Reading antibody mutations against a response regulator

The target is a response regulator from Rhodobacterales, possibly just one domain of it.

Target sequence: MKDRAVLCLDDEVLVAIDMADMLSENGFSDVSTAFTLRSAAELLERKEIGLAILDVNLGHGETSFEIARRVEEAGGTVVFASGYGAAQLPEEFRGNTILSKPIHERALTAALDRLE

Starting antibody Fv, with heavy (HC) and light (LC) chains each numbered sequentially: VH: QVQLLESGGKLVKPGGSLRLSCAASGFTFSIYEDIWIRQAPGKGLEWISYISRKGTTIIYADSLMGRFTISRDNAKNSLYLQMNSLRTEDTAVYYCARRPFDPSEEYNDFEIERHWGQGTLVTVSS VL: DIVMTQSPLSLPVTPGEPASISCRSSQSLLSAVGINLLEWYLQKPGQSPQLLIYLVSNRASGVPDRFSGSGSGTDFTLKISRVEAEDAGVYYCMQIRRLRHTFGGGTKVEIK

Predicted structure:
Amino acid sequence: MKDRAVLCLDDEVLVAIDMADMLSENGFSDVSTAFTLRSAAELLERKEIGLAILDVNLGHGETSFEIARRVEEAGGTVVFASGYGAAQLPEEFRGNTILSKPIHERALTAALDRLE
Amino acid sequence: QVQLLESGGKLVKPGGSLRLSCAASGFTFSIYEDIWIRQAPGKGLEWISYISRKGTTIIYADSLMGRFTISRDNAKNSLYLQMNSLRTEDTAVYYCARRPFDPSEEYNDFEIERHWGQGTLVTVSS
Amino acid sequence: DIVMTQSPLSLPVTPGEPASISCRSSQSLLSAVGINLLEWYLQKPGQSPQLLIYLVSNRASGVPDRFSGSGSGTDFTLKISRVEAEDAGVYYCMQIRRLRHTFGGGTKVEIK
């Protein structure tokens, strides 16, 4: 898992970079950030993502669910981040891991260990 | 045109509470992250809190010991700092500042213009 | 927290001469995405702080080209090629690599 490509998607730039740094410090060697659906979609066109950490609410009424579907259809794993804790996911994603923002390293590593 | 104005600073006794406000005008408040900074008399700048543009990520300096709460009301273009259990070492000029952000530019135009208020003085003294 | 250490603490300078300010961090400011997350601020006497340099080396709007920033990792420098009287004040570096931002202790530039 740690040598597969990771996508961190959050429309809040420093939050996305903070997540990418935590993943890199935990041994992930290929970590990318995206801040919009458009840039995330463009990344998926050129890179196979094995793990995606996706903020649910991307602003302006947009959500990350389209990106989540594409990652999972390609065989990748999706973890959601939510600022409101028990964010309501569509039924198709109810089994996915959700992390409460702000995401601390301990919570991230525990979630990633359970996915192994 | 772009303006941040802090208000609410005054003299309070130790153990008291005070709410600071920062009113924003001349820009769309909800597209910027915001911070509170303070400066004790004769001292350097101290960052004290961060709030993301949606209000969903909030971080405080450890020195606050859980006594302060940052919040924002995007409909009113306002940022708030609720200060409780005030101590004499909280005496400072308090500044609000917005962190520029442009999500359409990734890192290339990671926005550089910060707007600082003029500050509001909080004095904690017996 | 990432500790930011500035030197010198005080810098008297003659107008027209260069000045150099150092900022060192206790941890690398180079993010996983390849950018160093460091800013420089100037607080002129009696004023609010103003952004001078972002992302190590980019001048903020309205900042004269006599100001330049450089560095990577843990070592960063702000240079003023020819100091002018209006450059007096206290200069601060700030890291934004972590959401818990931290300032350096400041460097007071005084015109002699």

Every structure and binding effect here is computed, and none has been measured.

What does HC Phe110Ile with LC Ser31Asn/Leu99Ala do to the starting design?

Result: A large predicted loss, with no reliable binding pose. Originally, HC Phe110 rests on target Val13 and Leu14, LC Leu99 meets target Leu14 and Asp18, and LC Ser31 only grazes the surface. Shrinking two side chains around one hydrophobic patch may remove too much packing.

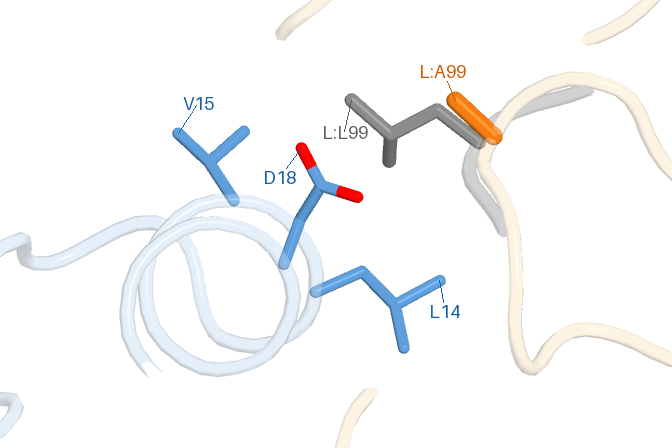
LC Leu99Ala is overlaid on the earlier pose near target Leu14, Val15 and Asp18, with the old side chain gray, the new one orange and the target blue. The close-ups each come from a single predicted structure, whose polar contacts are dashed; some don't hold up in repeat predictions, and the text doesn't count them.

How does HC Ser52Asp/Ile58Val with LC Leu99Ile compare with the start?

Result: The modelled interaction gets much weaker, and its geometry is uncertain. HC Ser52 had hydrogen-bonded to target Glu12, which an aspartate would probably repel. LC Ile99 shifts a branch point beside target Leu14, while HC position 58 was only marginally involved.

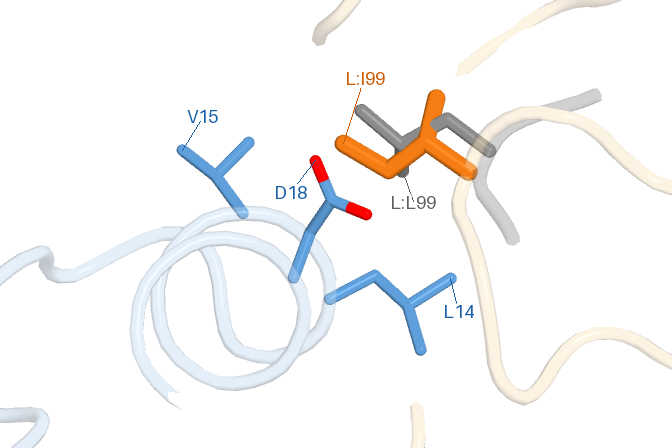
LC Leu99Ile is shown with target Leu14, Val15 and Asp18.

What happens with HC Ser52Lys/Arg53Tyr and LC Ile96Ala?

Result: These are expected to hurt badly, and the model cannot place the antibody with confidence. Lysine complements target Glu12 in charge but may be too long for the serine's spot. Tyrosine cannot reproduce the salt bridge from HC Arg53 to target Asp11, and LC Ala96 offers target Leu14 less surface.

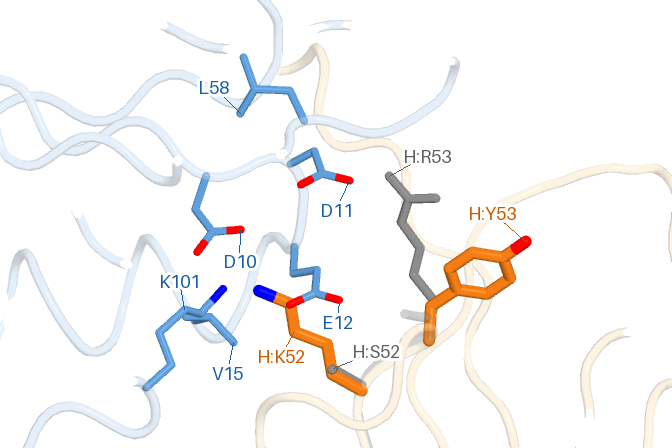
HC Ser52Lys/Arg53Tyr is overlaid on the earlier pose near target Asp11 and Glu12.

What is the effect of HC Arg53Gln/Phe110Leu with LC Arg97Lys?

Result: A predicted gain, making this variant the working design. HC Gln53 gives up the salt bridge to target Asp11 but adds a backbone hydrogen bond with target Glu12. LC Lys97 still pairs with target Glu25, though no longer with Asp21. HC Leu110 loses steady contact, while HC Glu33 reaches target Leu14. No mutation can be credited alone, but those two lost salt bridges appear dispensable.

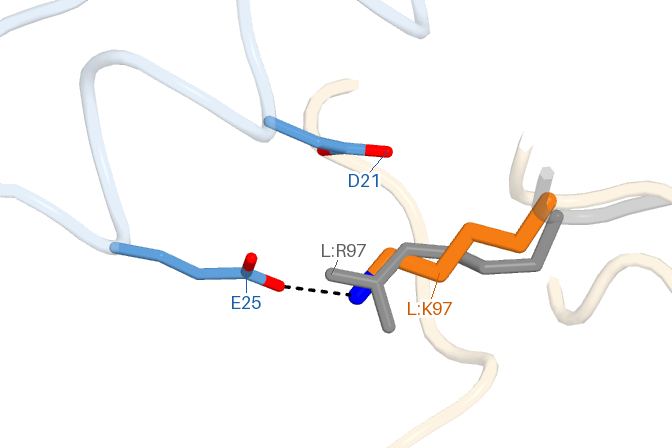
LC Arg97Lys is shown with target Asp21 and Glu25.

How does the working design respond to HC Tyr32Phe/Ser104Gly with LC Ala32Val?

Result: The modelled interaction gets stronger, and all three mutations are carried forward. LC Val32 keeps the backbone hydrogen bond to target Asp21 and now packs against that residue as well as Ala20, suggesting a closer fit to the helix. Neither HC position touches the target steadily before or after, though indirect effects are possible.

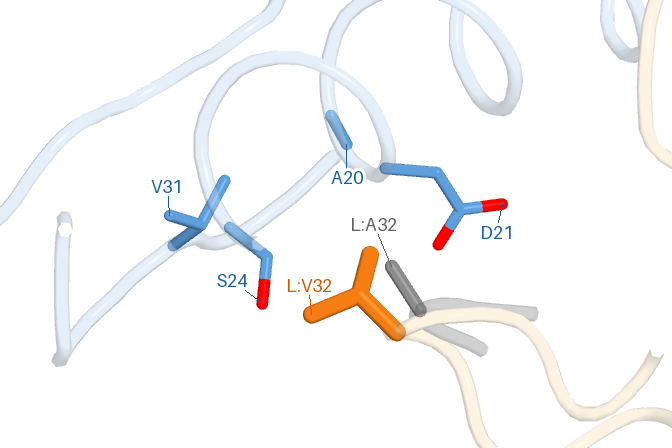
LC Ala32Val is shown with target Ala20, Asp21 and Ser24.

What follows from HC Glu106Tyr with LC Val32Phe/Val33Phe?

Result: Predicted binding falls sharply. LC Phe32 reaches target Val31 and Thr33 but stops packing on Asp21, and LC Phe33 holds target Ile17 while losing Thr33. HC Tyr106 drops the glutamate's contact with target Thr36. Two adjacent rings may be too bulky for this light-chain loop to sit well.

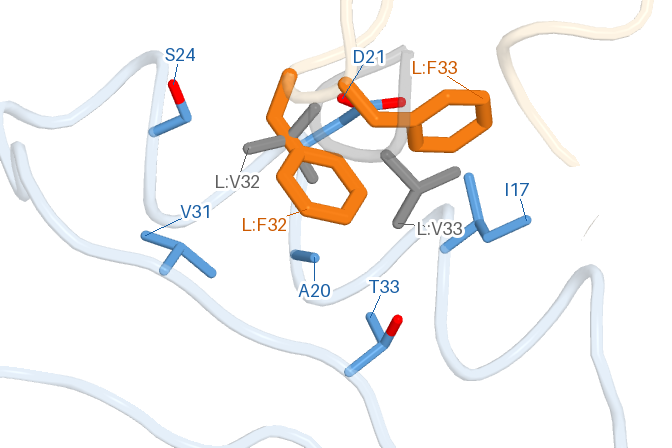
LC Val32Phe/Val33Phe is shown with target Ile17, Ala20, Asp21, Val31 and Thr33.

Where does HC Ser52Asn with LC Ser31Glu/Val32Tyr lead?

Result: To a steep predicted loss, without a trustworthy pose. LC Glu31 would bring negative charge near target Asp21, and LC Tyr32 puts a ring where valine fitted against target Ala20. Even neutral asparagine may be too large to copy the hydrogen bond from HC Ser52 to target Glu12.

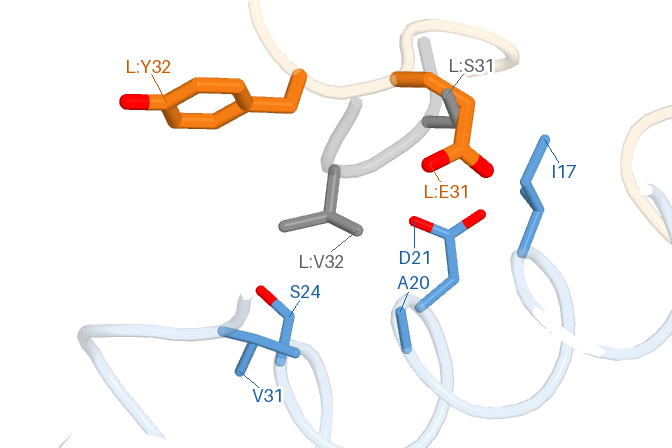
LC Ser31Glu/Val32Tyr is overlaid on the earlier pose near target Ile17, Ala20 and Asp21.

How does HC Ser52Arg/Gly55Trp/Glu105Arg fare?

Result: It is expected to hurt greatly. HC Arg52 touches target Glu12 without the serine's hydrogen bond, and neighboring HC Gln53 loses its hold on that glutamate. HC Trp55 and Arg105, both at peripheral positions, contribute little contact. Added bulk probably unsettles the loop around target Glu12.

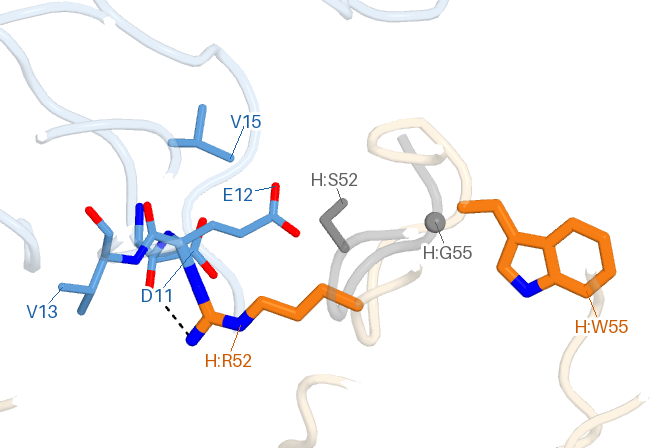
HC Ser52Arg/Gly55Trp is shown with target Asp11, Glu12, Val13 and Val15.

What comes of HC Thr57Val with LC Arg98Gln/Leu99Val?

Result: The modelled interaction weakens greatly. Neutral LC Gln98 loses the salt bridge to target Glu25. Shorter LC Val99 retains target Leu14 but loses Val15 and a backbone hydrogen bond with Asp18. HC Val57 keeps target Val15 and trades Pro102 for Lys101. A new salt bridge from HC Glu105 to target Arg38 apparently cannot compensate.

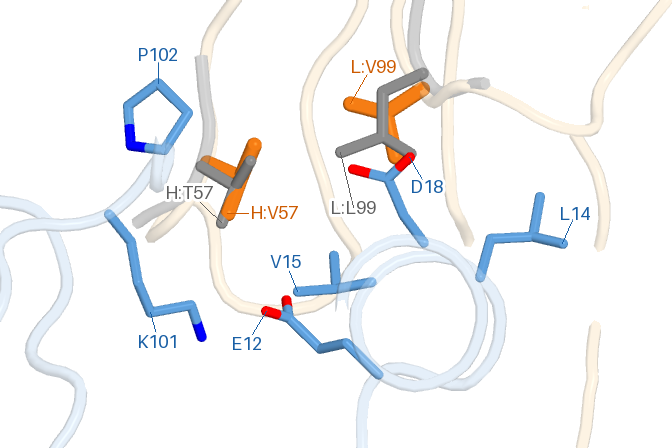
HC Thr57Val and LC Leu99Val are shown with target Leu14, Val15, Asp18, Lys101 and Pro102.

What does HC Pro100Leu/Leu110Phe with LC Val56Ala do?

Result: The set is expected to help, and it enters the working design. HC Leu110 had by now settled on target Val13 and Leu14. The restored phenylalanine lies on target Ile17 instead, while HC Phe101 takes up Val13 and Leu14, so the rings may cover this hydrophobic patch more fully. HC position 100 and LC position 56 make no steady contact either way, but could influence loop shape.

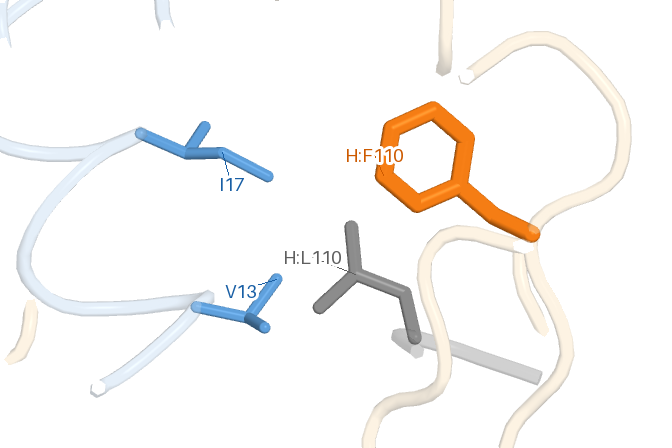
HC Leu110Phe is shown with target Val13 and Ile17, the earlier binder overlaid on the new pose.

What changes with HC Tyr50Ile/Tyr107Phe and LC Leu99Arg?

Result: There is a major predicted loss. HC Tyr107 had hydrogen-bonded to target Ser39 and the Phe35 backbone. Without the hydroxyl, both bonds vanish and the ring moves to target Thr33 and Leu43, suggesting that the hydroxyl anchored it. LC Arg99 only brushes target Leu14 and Asp18, and HC Ile50 loses the tyrosine's faint contact.

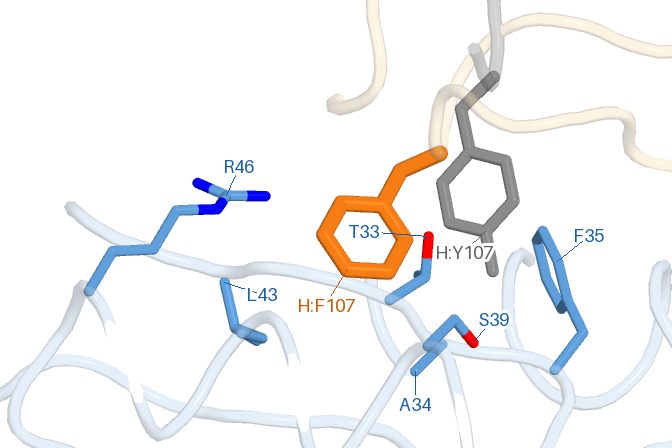
HC Tyr107Phe is shown with target Thr33, Phe35, Ser39 and Leu43.

How about HC Arg99Asn with LC Val33Gly/Leu99Tyr?

Result: The modelled interaction becomes far weaker. LC Gly33 has no side chain to cover target Ile17, and HC Asn99 loses a light touch on target Leu14. LC Tyr99 adds target Val15 to the leucine's contacts, but HC Thr57 loses that residue and target Pro102, perhaps displaced by the ring.

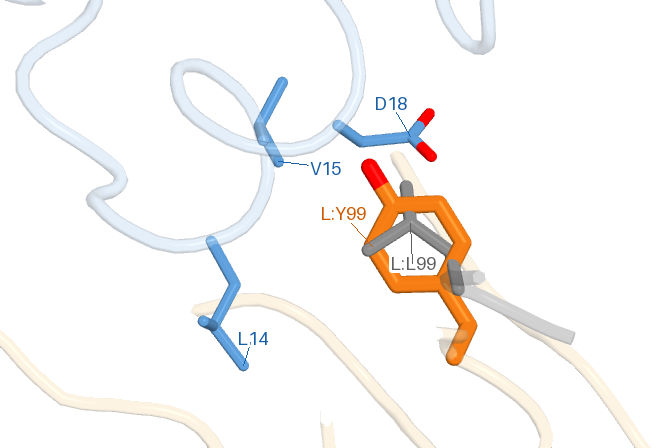
LC Leu99Tyr is shown with target Leu14, Val15 and Asp18.

What is the outcome of HC Arg99Phe/Phe101Tyr/Pro103Gln?

Result: A predicted loss. HC Phe99 gains packing on target Leu14, but HC Tyr101 keeps only Val13 of the target's Val13, Leu14 and Ile17. HC Gln103 abandons the proline's contacts with target Val13 and Phe35. Added polarity probably suits this greasy surface poorly.

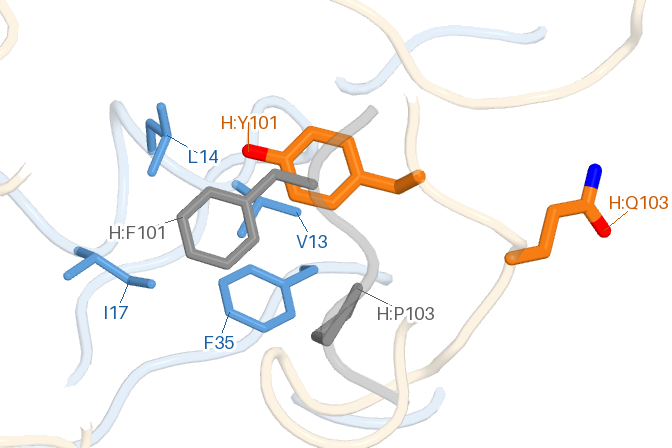
HC Phe101Tyr/Pro103Gln is shown with target Val13, Leu14, Ile17 and Phe35.

How does HC Thr56Trp with LC Val32Glu/Val33Phe perform?

Result: It is expected to hurt severely. LC Glu32 leaves target Ala20, Asp21 and Ser24 to hydrogen-bond with Thr33, possibly repelled by the aspartate. LC Phe33 adds target Phe35, and HC Trp56 extends from target Gly83 to Tyr84 and Lys101. However, HC Thr57 and Ile59 both lose target Pro102, and HC Lys54 loses its salt bridge to target Asp10, so the new contacts seem to cost established ones.

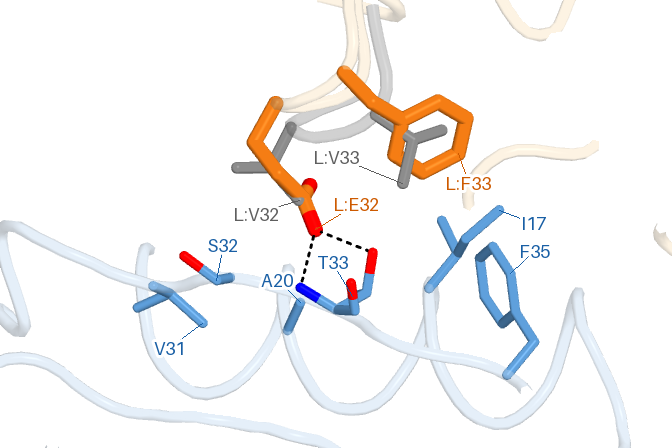
LC Val32Glu/Val33Phe is shown with target Ile17, Ala20, Thr33 and Phe35, the earlier binder overlaid on the new pose.

What does HC Thr57Gln/Ile59Leu with LC Lys97Arg bring?

Result: The modelled interaction gets weaker. HC Gln57 adds a hydrogen bond to the backbone of target Ile103, and LC Arg97 regains the salt bridge to target Asp21. Against that, HC Leu59 loses target Pro102, and HC Tyr107 loses its packing on target Phe35 and its bond to Ser39. The contacts do not reveal which mutation is responsible.

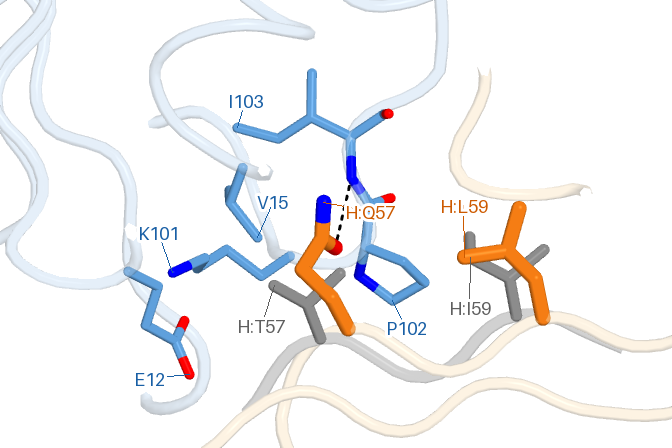
HC Thr57Gln/Ile59Leu is shown with target Val15, Lys101, Pro102 and Ile103.

The best design overall carries HC Tyr32Phe/Arg53Gln/Pro100Leu/Ser104Gly and LC Ala32Val/Val56Ala/Arg97Lys, with HC Phe110 restored. It has a confidently modelled interface and a large predicted gain over the start.

Final sequence: VH: QVQLLESGGKLVKPGGSLRLSCAASGFTFSIFEDIWIRQAPGKGLEWISYISQKGTTIIYADSLMGRFTISRDNAKNSLYLQMNSLRTEDTAVYYCARRLFDPGEEYNDFEIERHWGQGTLVTVSS VL: DIVMTQSPLSLPVTPGEPASISCRSSQSLLSVVGINLLEWYLQKPGQSPQLLIYLASNRASGVPDRFSGSGSGTDFTLKISRVEAEDAGVYYCMQIKRLRHTFGGGTKVEIK

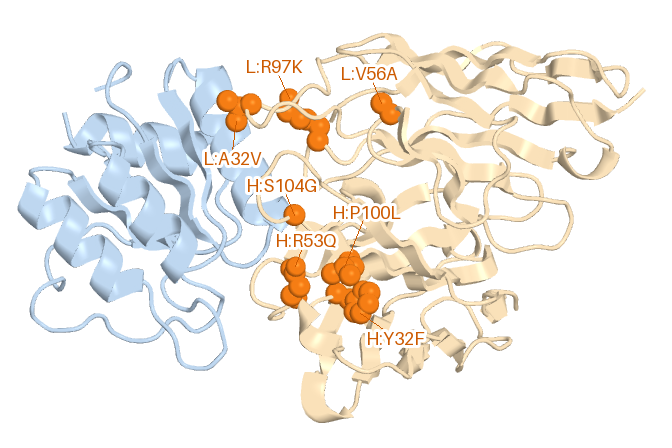
The final complex has the target in pale blue, the binder in pale orange and the side chains that differ from the start as orange spheres.

The predictions favor hydrophobic cover for target Val13, Leu14, Ile17 and Phe35, supplied by HC Phe101, Pro103 and Phe110 and LC Val33 and Leu99. They favor positive charge at the acidic sites on either side: HC Lys54 pairs with target Asp10, Asp11, Glu12 and Asp55, and LC Lys97 and Arg98 with target Glu25. Small HC Ser52 and neutral Gln53 hydrogen-bond to target Glu12, while HC Tyr107 needs its hydroxyl to bond with target Ser39 and the Phe35 backbone. Compact LC Val32 suits target Ala20 and Asp21, and HC Thr57 and Ile59 cover target Pro102.

Because mutations came in groups, the cautions are inferences. The predictions argue against enlarging HC Ser52, replacing LC Leu99, putting rings at LC positions 32 and 33, placing acids beside target acids, or adding polar groups over the hydrophobic patch.